User: The target is the bacterial transcription elongation factor GreA.

Target sequence: MADEVMLSREGYDKLAKELEMLKMVERPRIADNIREAKSHGDLRENAMYHEAKLNQQRLEGRIADLEKTLQFAKVIDPSQMSGAHLGSRVKLADLEWGGELTIDLVGAFEADPLEDRISITSPMGAALLEKNVGDEIEVEAPAGTQRYRILAID

Starting minibinder sequence: SAIEEIVEILEAEMEKIELPTKEKLAELKKIMYELAEENGLSPDEVEELEKRFMTAFIRFRIRKMLASQ

Predicted complex (target, then binder):
Amino acid sequence: MADEVMLSREGYDKLAKELEMLKMVERPRIADNIREAKSHGDLRENAMYHEAKLNQQRLEGRIADLEKTLQFAKVIDPSQMSGAHLGSRVKLADLEWGGELTIDLVGAFEADPLEDRISITSPMGAALLEKNVGDEIEVEAPAGTQRYRILAID
Amino acid sequence: SAIEEIVEILEAEMEKIELPTKEKLAELKKIMYELAEENGLSPDEVEELEKRFMTAFIRFRIRKMLASQ
């Protein structure tokens, strides 16, 4: 079953350029390095040959990874597609008193409201989950209801 | 910087507040402008201070809300 990979246009283009460079520049260069190393005699003890083969293995692994990533990529606009989730950075407008705050949605053990790290299990974090830019949330507090609008999700 | 020091003073004043209300926000804003004047902040610096203060106040409101739960 193929895993979908979500990328921005810039992210897709960057990976495609890297793949092209690896295939057109690095692959031939490493093949040349292997041929040169073979000309120096005993391949089992030739450090130059072993280094070149290791580099080839790393290169082919990276190429295969990039090919799979690009094959299954879905190019998206993050501001249009993603709801807020664990790991999101969410910019909020305070609808009652004005002002803005950017928070990180984190797990309960990483929570630190003084550092703007809000747990997804808290009432506020839970209210933000799966919401989109432009959505509003309400959270009850002793001093009254707090209302926020999501301005951005990164 | 003077802005950072003023924000720290305001945050310390926030810790004295049990419930973050609009009346408390107004009191803190008065202190903020008094400190800005005492430190000779330019209009651009006051604008930056205002933004940092409001961010700090929202953070304080959220922290108090979460602590109540």
């Amino acid at each position: 079953m193929a895993d979908e990979v979500m990328l921005s246009r810039e992210g897709y283009d960057k990976l495609a350029k890297e793949l092209e460079m690896l295939k057109m520049v690095e692959r031939p260069r490493i093949a040349d390095n292997i041929r040169e190393a073979k000309s120096h005699g005993d391949l089992r003890e030739n450090a130059m040959y072993h280094e070149a083969k290791l580099n080839q293995q790393r290169l082919e692994g990276r190429i295969a990874d990039l090919e799979k990533t690009l094959q299954f990529a879905k190019v998206i606009d993050p501001s249009q597609m993603s709801g807020a989730h664990l790991g999101s950075r969410v910019k909020l407008a305070d609808l009652e008193w004005g002002g803005e705050l950017t928070i990180d949605l984190v797990g309960a053990f990483e929570a630190d409201p003084l550092e703007d790290r809000i747990s997804i299990t808290s009432p506020m974090g839970a209210a933000l989950l799966e919401k989109n830019v432009g959505d509003e949330i309400e959270v009850e507090a002793p001093a009254g209801t707090q209302r926020y609008r999501i301005l951005a999700i990164d | 910087s003077a802005i950072e020091e003023i924000v720290e003073i305001l945050e310390a004043e926030m810790e004295k507040i049990e419930l973050p209300t609009k009346e408390k926000l107004a009191e803190l804003k008065k202190i903020m402008y008094e400190l800005a004047e005492e430190n000779g902040l330019s209009p651009d610096e006051v604008e930056e201070l205002e933004k940092r203060f409001m961010t700090a106040f929202i953070r304080f409101r959220i922290r108090k809300m979460l602590a109540s739960q």

Expert: Every structure and every effect on binding described here comes from computation, not from an experiment.

User: What is the binding consequence of the binder variant E47K+F60W+R61K+I62A?

Expert: Decline, predicted to be large. In the template, here the starting design, R61 on the binder's third helix forms a salt bridge with target D94 and lies against target W97 and Q146. Binder I62 meets target M124 and Y148, while E47 and F60 make no lasting contact. Alanine would remove much of the hydrophobic surface at 62, but the variant cannot be placed reliably, so the cause is uncertain.

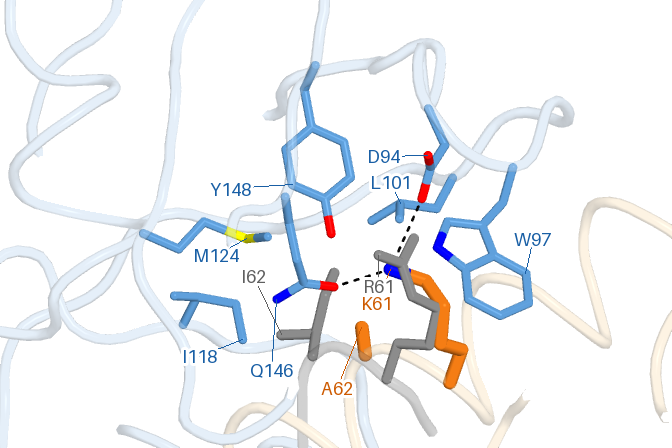
R61K and I62A near target D94, W97, M124 and Y148, with old side chains gray, new ones orange and target residues blue. Each close-up shows one of several predicted models, with close polar atoms joined by dashes; the description keeps to bonds found in a majority of the models.

User: Does L19A+L25I+R61E+I62T disrupt association with the target?

Expert: Yes, it is predicted to be severely disrupted, with no dependable docking. In the template, the binder's loop residue L19 rests on target P142, and L25 in helix 2 on target W97. Glutamate at 61 would put a negative charge beside target D94, and threonine makes 62 smaller and more polar. Either could hurt.

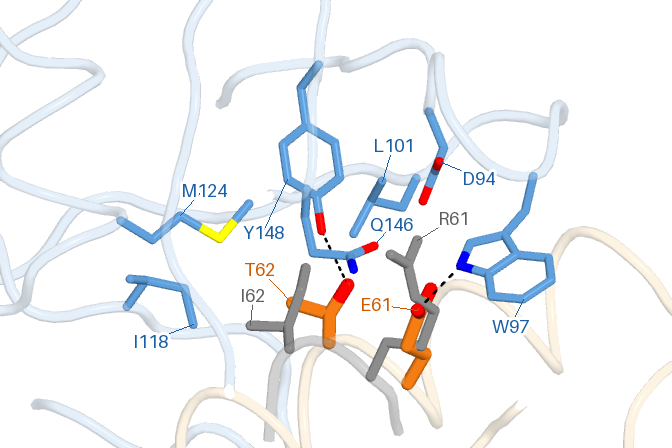
R61E and I62T with target D94, W97, M124 and Y148.

User: Does L19F+K22Q+R59E+R61K make this a better binder?

Expert: No, a far worse one by prediction, and its placement is unresolved. The template's K22 lies against target W97, while its R59 touches target L101 and forms a salt bridge with D116. R59E would turn that attraction into repulsion, a plausible cause, though the other substitutions may contribute.

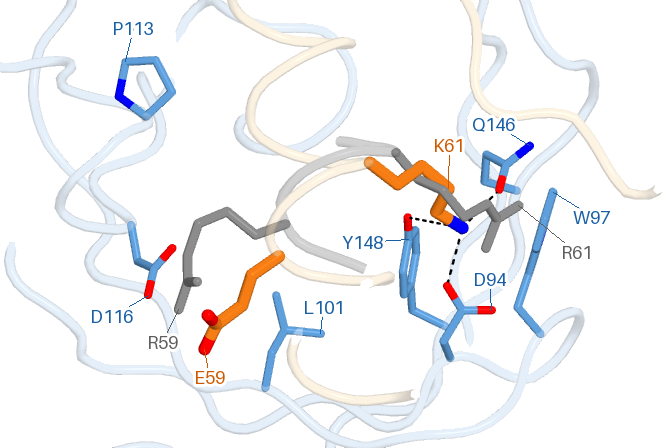
R61K and R59E with target D94, W97, L101 and D116.

User: How would you sum up the effect of T55N+R61K on binding?

Expert: A predicted decline. Binder N55 keeps threonine's hydrogen bond to the backbone of target E100. K61 keeps the D94 salt bridge and hydrogen-bonds to target Q146 and Y148. However, binder I58 shifts from target G99, E100 and L101 toward W97 and G98. That displacement may outweigh the new bonds.

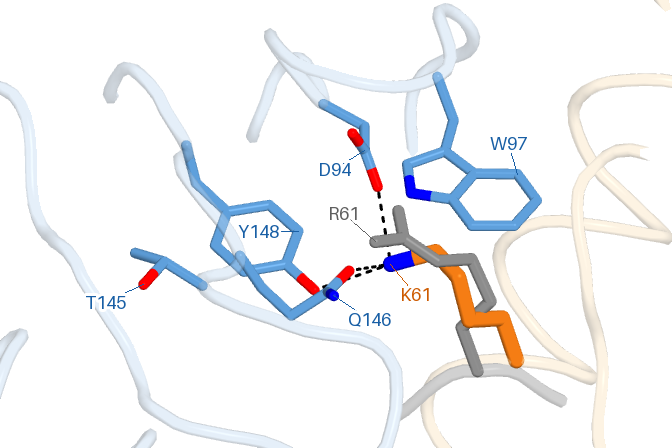
R61K with target D94, W97, Q146 and Y148.

User: Is association disrupted by L25Q+R59F?

Expert: Yes, badly, according to the prediction, which finds no convincing arrangement for the pair. Glutamine would put a polar group where binder L25 meets target W97, and phenylalanine cannot replace R59's salt bridge with target D116. Either loss could be responsible.

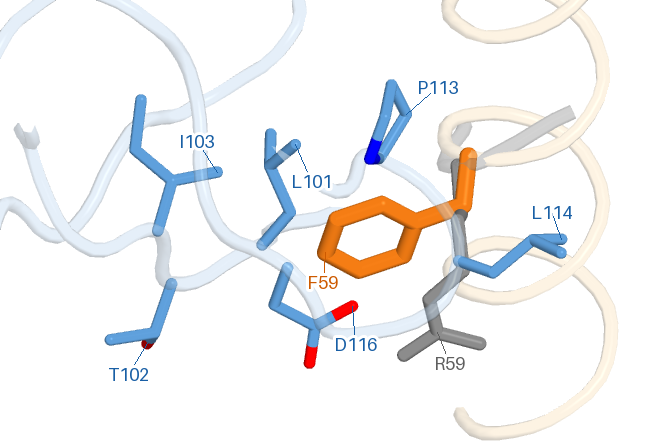
R59F with target L101, P113, L114 and D116.

User: Is T55I+I58Q+R63L+L66K a better binder?

Expert: No, it is expected to be much worse, and its position on the target is uncertain. The template's I58 sits against target D94, G99, E100 and L101, while R63 and L66 rest on target L114 and P113 respectively. Isoleucine at 55 has no hydroxyl to offer the target's backbone, and Q58 and K66 replace hydrophobic side chains with polar ones, so there are several possible causes.

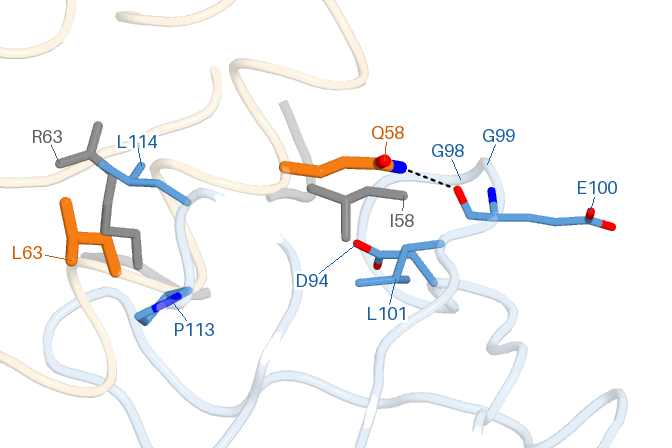
I58Q and R63L with target D94, E100, L101 and L114.

User: Briefly, what is the binding consequence of F57N+R61M+R63F+L66S?

Expert: Essentially none is predicted. Binder N57 gives up phenylalanine's contact with target W97, M61 loses the D94 salt bridge and W97 but keeps Q146, and S66 only grazes target P113. F63 still covers target L114, and binder M54 gains target G98 and G99. The salt bridge from 61 thus appears dispensable, although gains may mask losses.

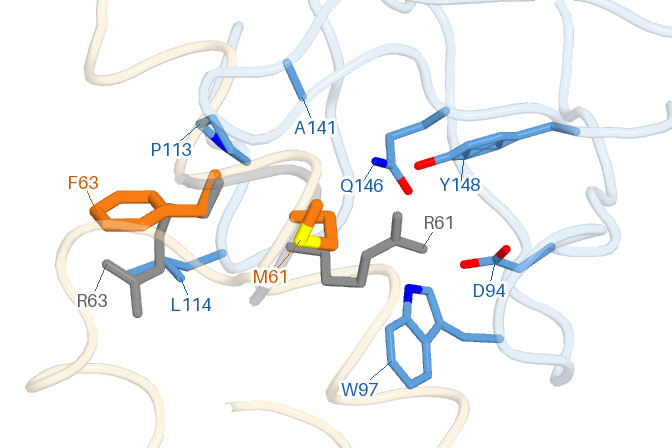
R61M and R63F with target D94, W97, L114 and Q146.

User: Does P20W+S68I disrupt association?

Expert: No, the modelled association is about the same. Tryptophan in the binder's loop only brushes target W97, much as proline does, and I68 makes less contact with target P142 than serine. Binder K22 gains a salt bridge with target E96, without evident net benefit. These peripheral positions seem to have little use for extra bulk.

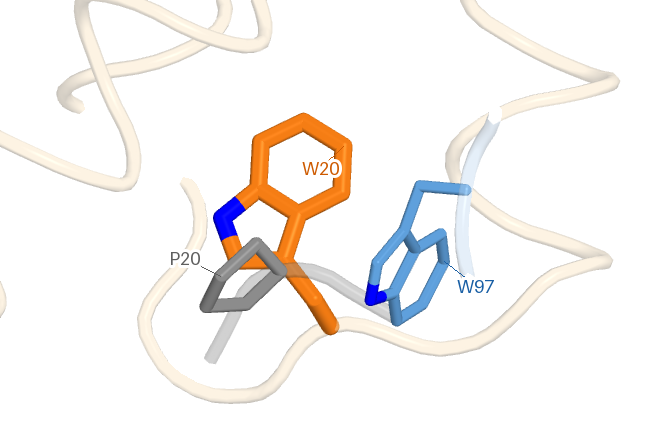
P20W near target W97, with the old binder laid onto the new pose.

User: Does F57Y+R61S improve the binder?

Expert: No, it is predicted to be little different. Binder Y57 lies against target W97 as phenylalanine does. S61 hardly reaches W97 and loses target D94 and Q146, while binder M54 picks up a W97 contact. This again suggests that 61 need not be arginine.

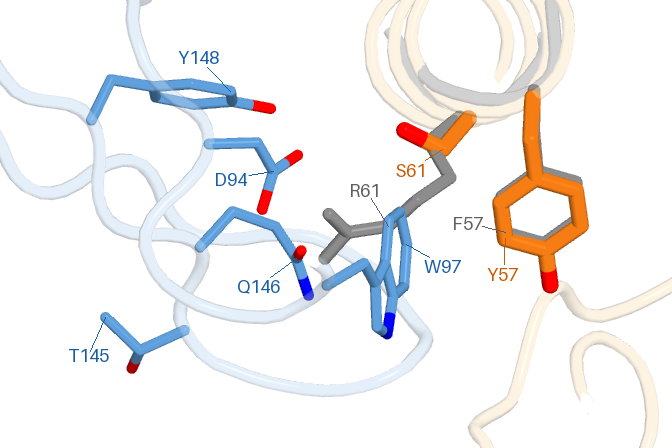
R61S and F57Y with target D94, W97 and Q146.

User: In short, what does I62Y+Q69M do to binding?

Expert: A steep decline is predicted, with no trustworthy model of the complex. Tyrosine may be too bulky for the place binder I62 occupies against target M124 and Y148. The terminal Q69, which touches target P123 in the template, changes too, so that remains an inference.

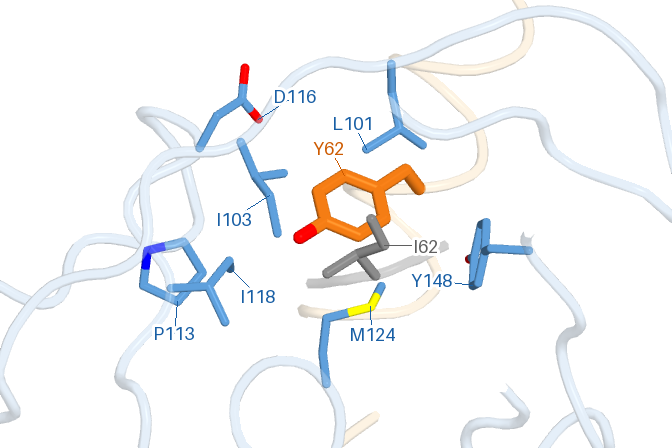
I62Y with target L101, I118, M124 and Y148.

User: Does T55S+I58M disrupt association?

Expert: No, association is predicted to be promoted, and this variant becomes the template. Binder S55 preserves the hydrogen bond to the backbone of target E100. M58 keeps target D94, E100 and L101, gives up G99, and reaches L92 and Y148, while binder M54 gains target G98. Methionine's longer, flexible chain probably fits this largely hydrophobic patch better, though serine may share the credit.

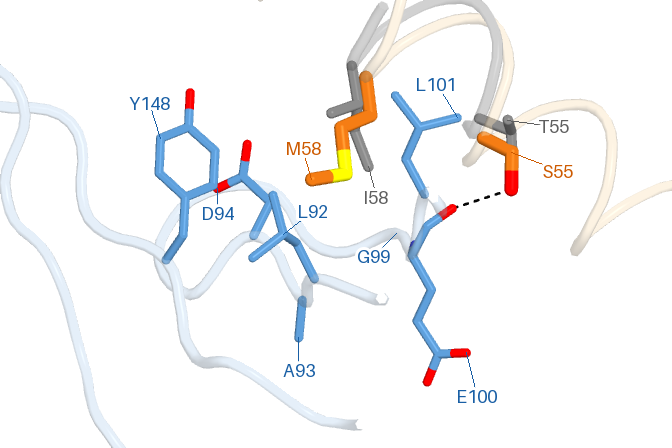
I58M and T55S with target L92, D94, E100, L101 and Y148.

User: Does L25R+F57E+R61Q+L66I make the new template a better binder?

Expert: No, a much worse one in the prediction. Binder R25, where leucine only skims target W97, takes over R61's salt bridge with target D94 and hydrogen bond to Q146, while Q61 scarcely reaches Q146. I66 keeps target P113 and adds I118. But E57 gives up W97 and brings a negative charge close to D94, a repulsion that may outweigh the gains.

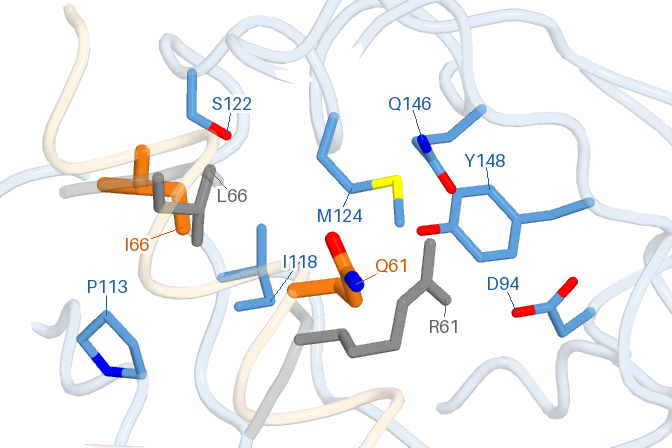
L66I and R61Q with target D94, P113, I118 and Q146.

User: How does binding respond to L25F+F57Y?

Expert: Decline, as computed. Both binder rings lie against target W97, F25 more fully than leucine, while binder M65 loses target Q146. F57Y appears in an earlier neutral variant, which casts some suspicion on F25, but the contacts do not clearly explain the result.

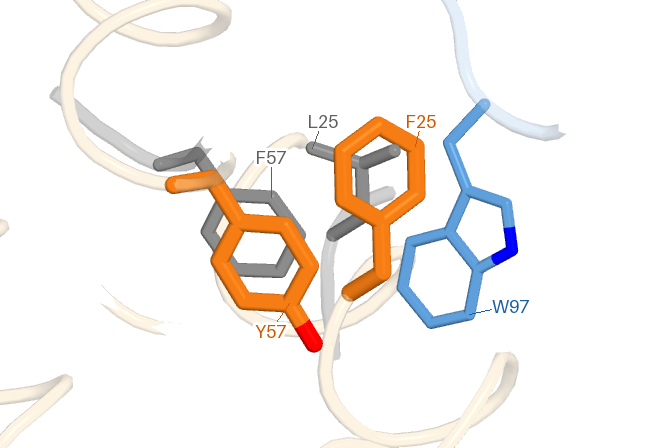
L25F and F57Y with target W97.

User: Is association disrupted by T21S+M58N?

Expert: Yes, the predicted disruption is severe, and no clear binding mode emerges. Binder T21 has only a glancing contact with target W97, so M58N is the likelier cause. A short, polar asparagine is poorly suited to replace methionine against target L92, L101 and Y148, echoing the variant with glutamine at 58.

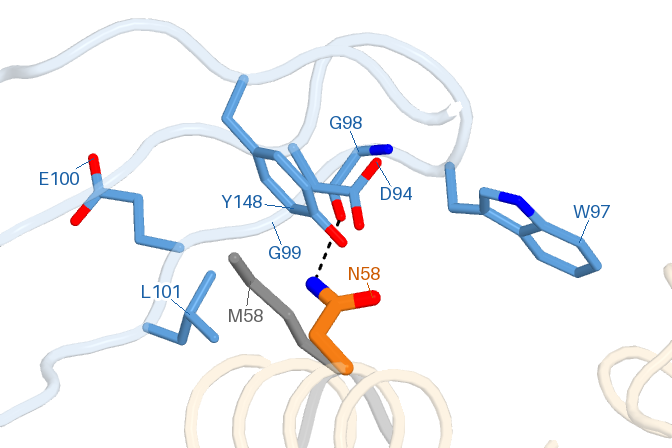
M58N with target D94, E100, L101 and Y148.

User: Does L19E+E37K+A56S+R61L make this a better binder?

Expert: Yes, it is predicted to, and it becomes the template. Binder positions 19, 37 and 56 have no lasting target contact before or after. L61 keeps target W97 but gives up the D94 salt bridge and Q146 hydrogen bond, while binder K22 gains a hydrogen bond to the backbone of target E96. Leucine may cover the tryptophan without the cost of partly burying a charge, but indirect effects of the other substitutions cannot be excluded.

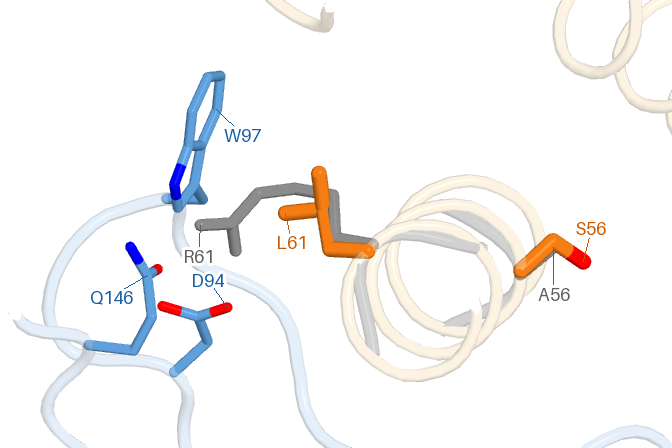
R61L and A56S with target D94, W97 and Q146.

User: What, briefly, is the binding consequence of E45D+I62L?

Expert: A large predicted decline. Binder 45 has no stable target contact with either side chain. L62 keeps target M124 and adds L101, but binder M54 loses target G98 and G99, and S55 loses its hydrogen bond to the E100 backbone. Leucine's different branching may shift the helix, which suggests that shape matters at 62 as well as hydrophobicity.

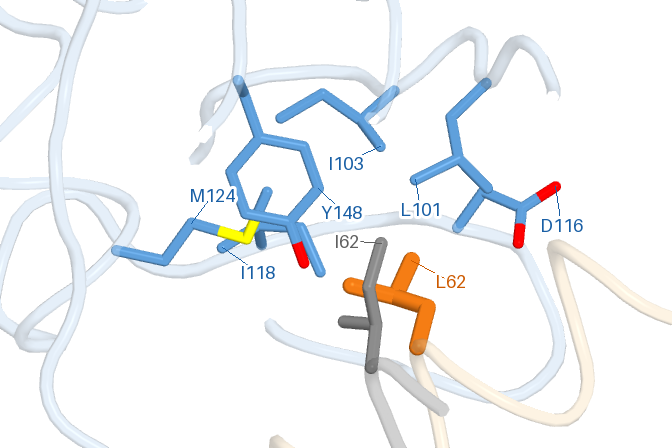
I62L with target L101, I118, M124 and Y148.

User: Does K22S+R63E disrupt association?

Expert: Yes, strongly, by prediction, and the binder has no reliable placement. Serine is probably too short to reproduce K22's contacts with target E96 and W97. Glutamate replaces an arginine resting on target P113 and L114, and adds negative charge near an already acidic surface. The two effects cannot be separated.

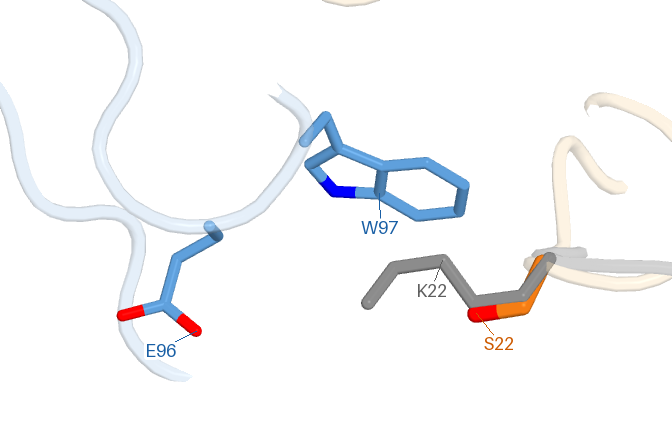
K22S near target E96 and W97, with the variant laid onto the template's pose.

User: Which design comes out best, and what does this target want from a binder?

Expert: The best carries L19E+E37K+T55S+A56S+I58M+R61L. It is predicted to bind far better than the starting design, and its interface is modelled with confidence.

Final sequence: SAIEEIVEILEAEMEKIEEPTKEKLAELKKIMYELAKENGLSPDEVEELEKRFMSSFMRFLIRKMLASQ

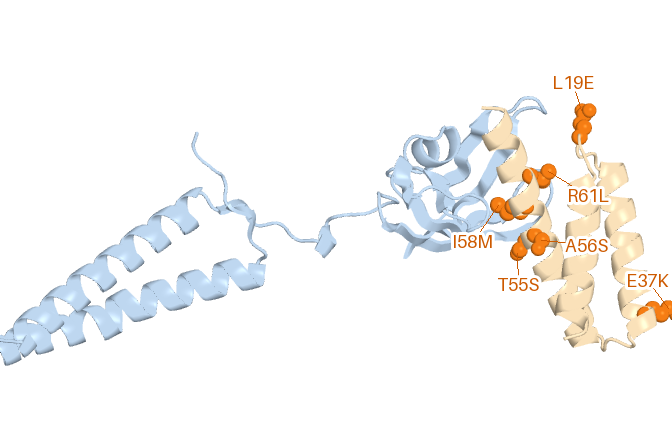
The final complex, with the target pale blue, the binder pale orange and side chains that differ from the start as orange spheres.

The predictions favor an interface carried by the binder's third helix, though substitutions always come in groups, so each preference is inferred. Position 58 suits a long hydrophobic side chain, with methionine reaching target L92, L101 and Y148. Position 62 suits isoleucine against target M124, as every variant with alanine, threonine, tyrosine or leucine there fares far worse. Binder M65, never varied, covers target M124, V139 and A141.

Among polar contacts, the predictions favor a small hydroxyl at 55 for the backbone of target E100, arginine at 59 for target D116, and lysine at 22 for target E96 and W97. Target W97 is also met by binder L25, F57 and L61, and position 61 needs no salt bridge. Binder 57, 63 and 66 tolerate some changes.

The predictions argue against polar side chains at binder 58, reshaping 62, replacing L25 or R59, and adding acidic residues near target D94 or D116. They also show that a variant can gain contacts and still be expected to bind less well.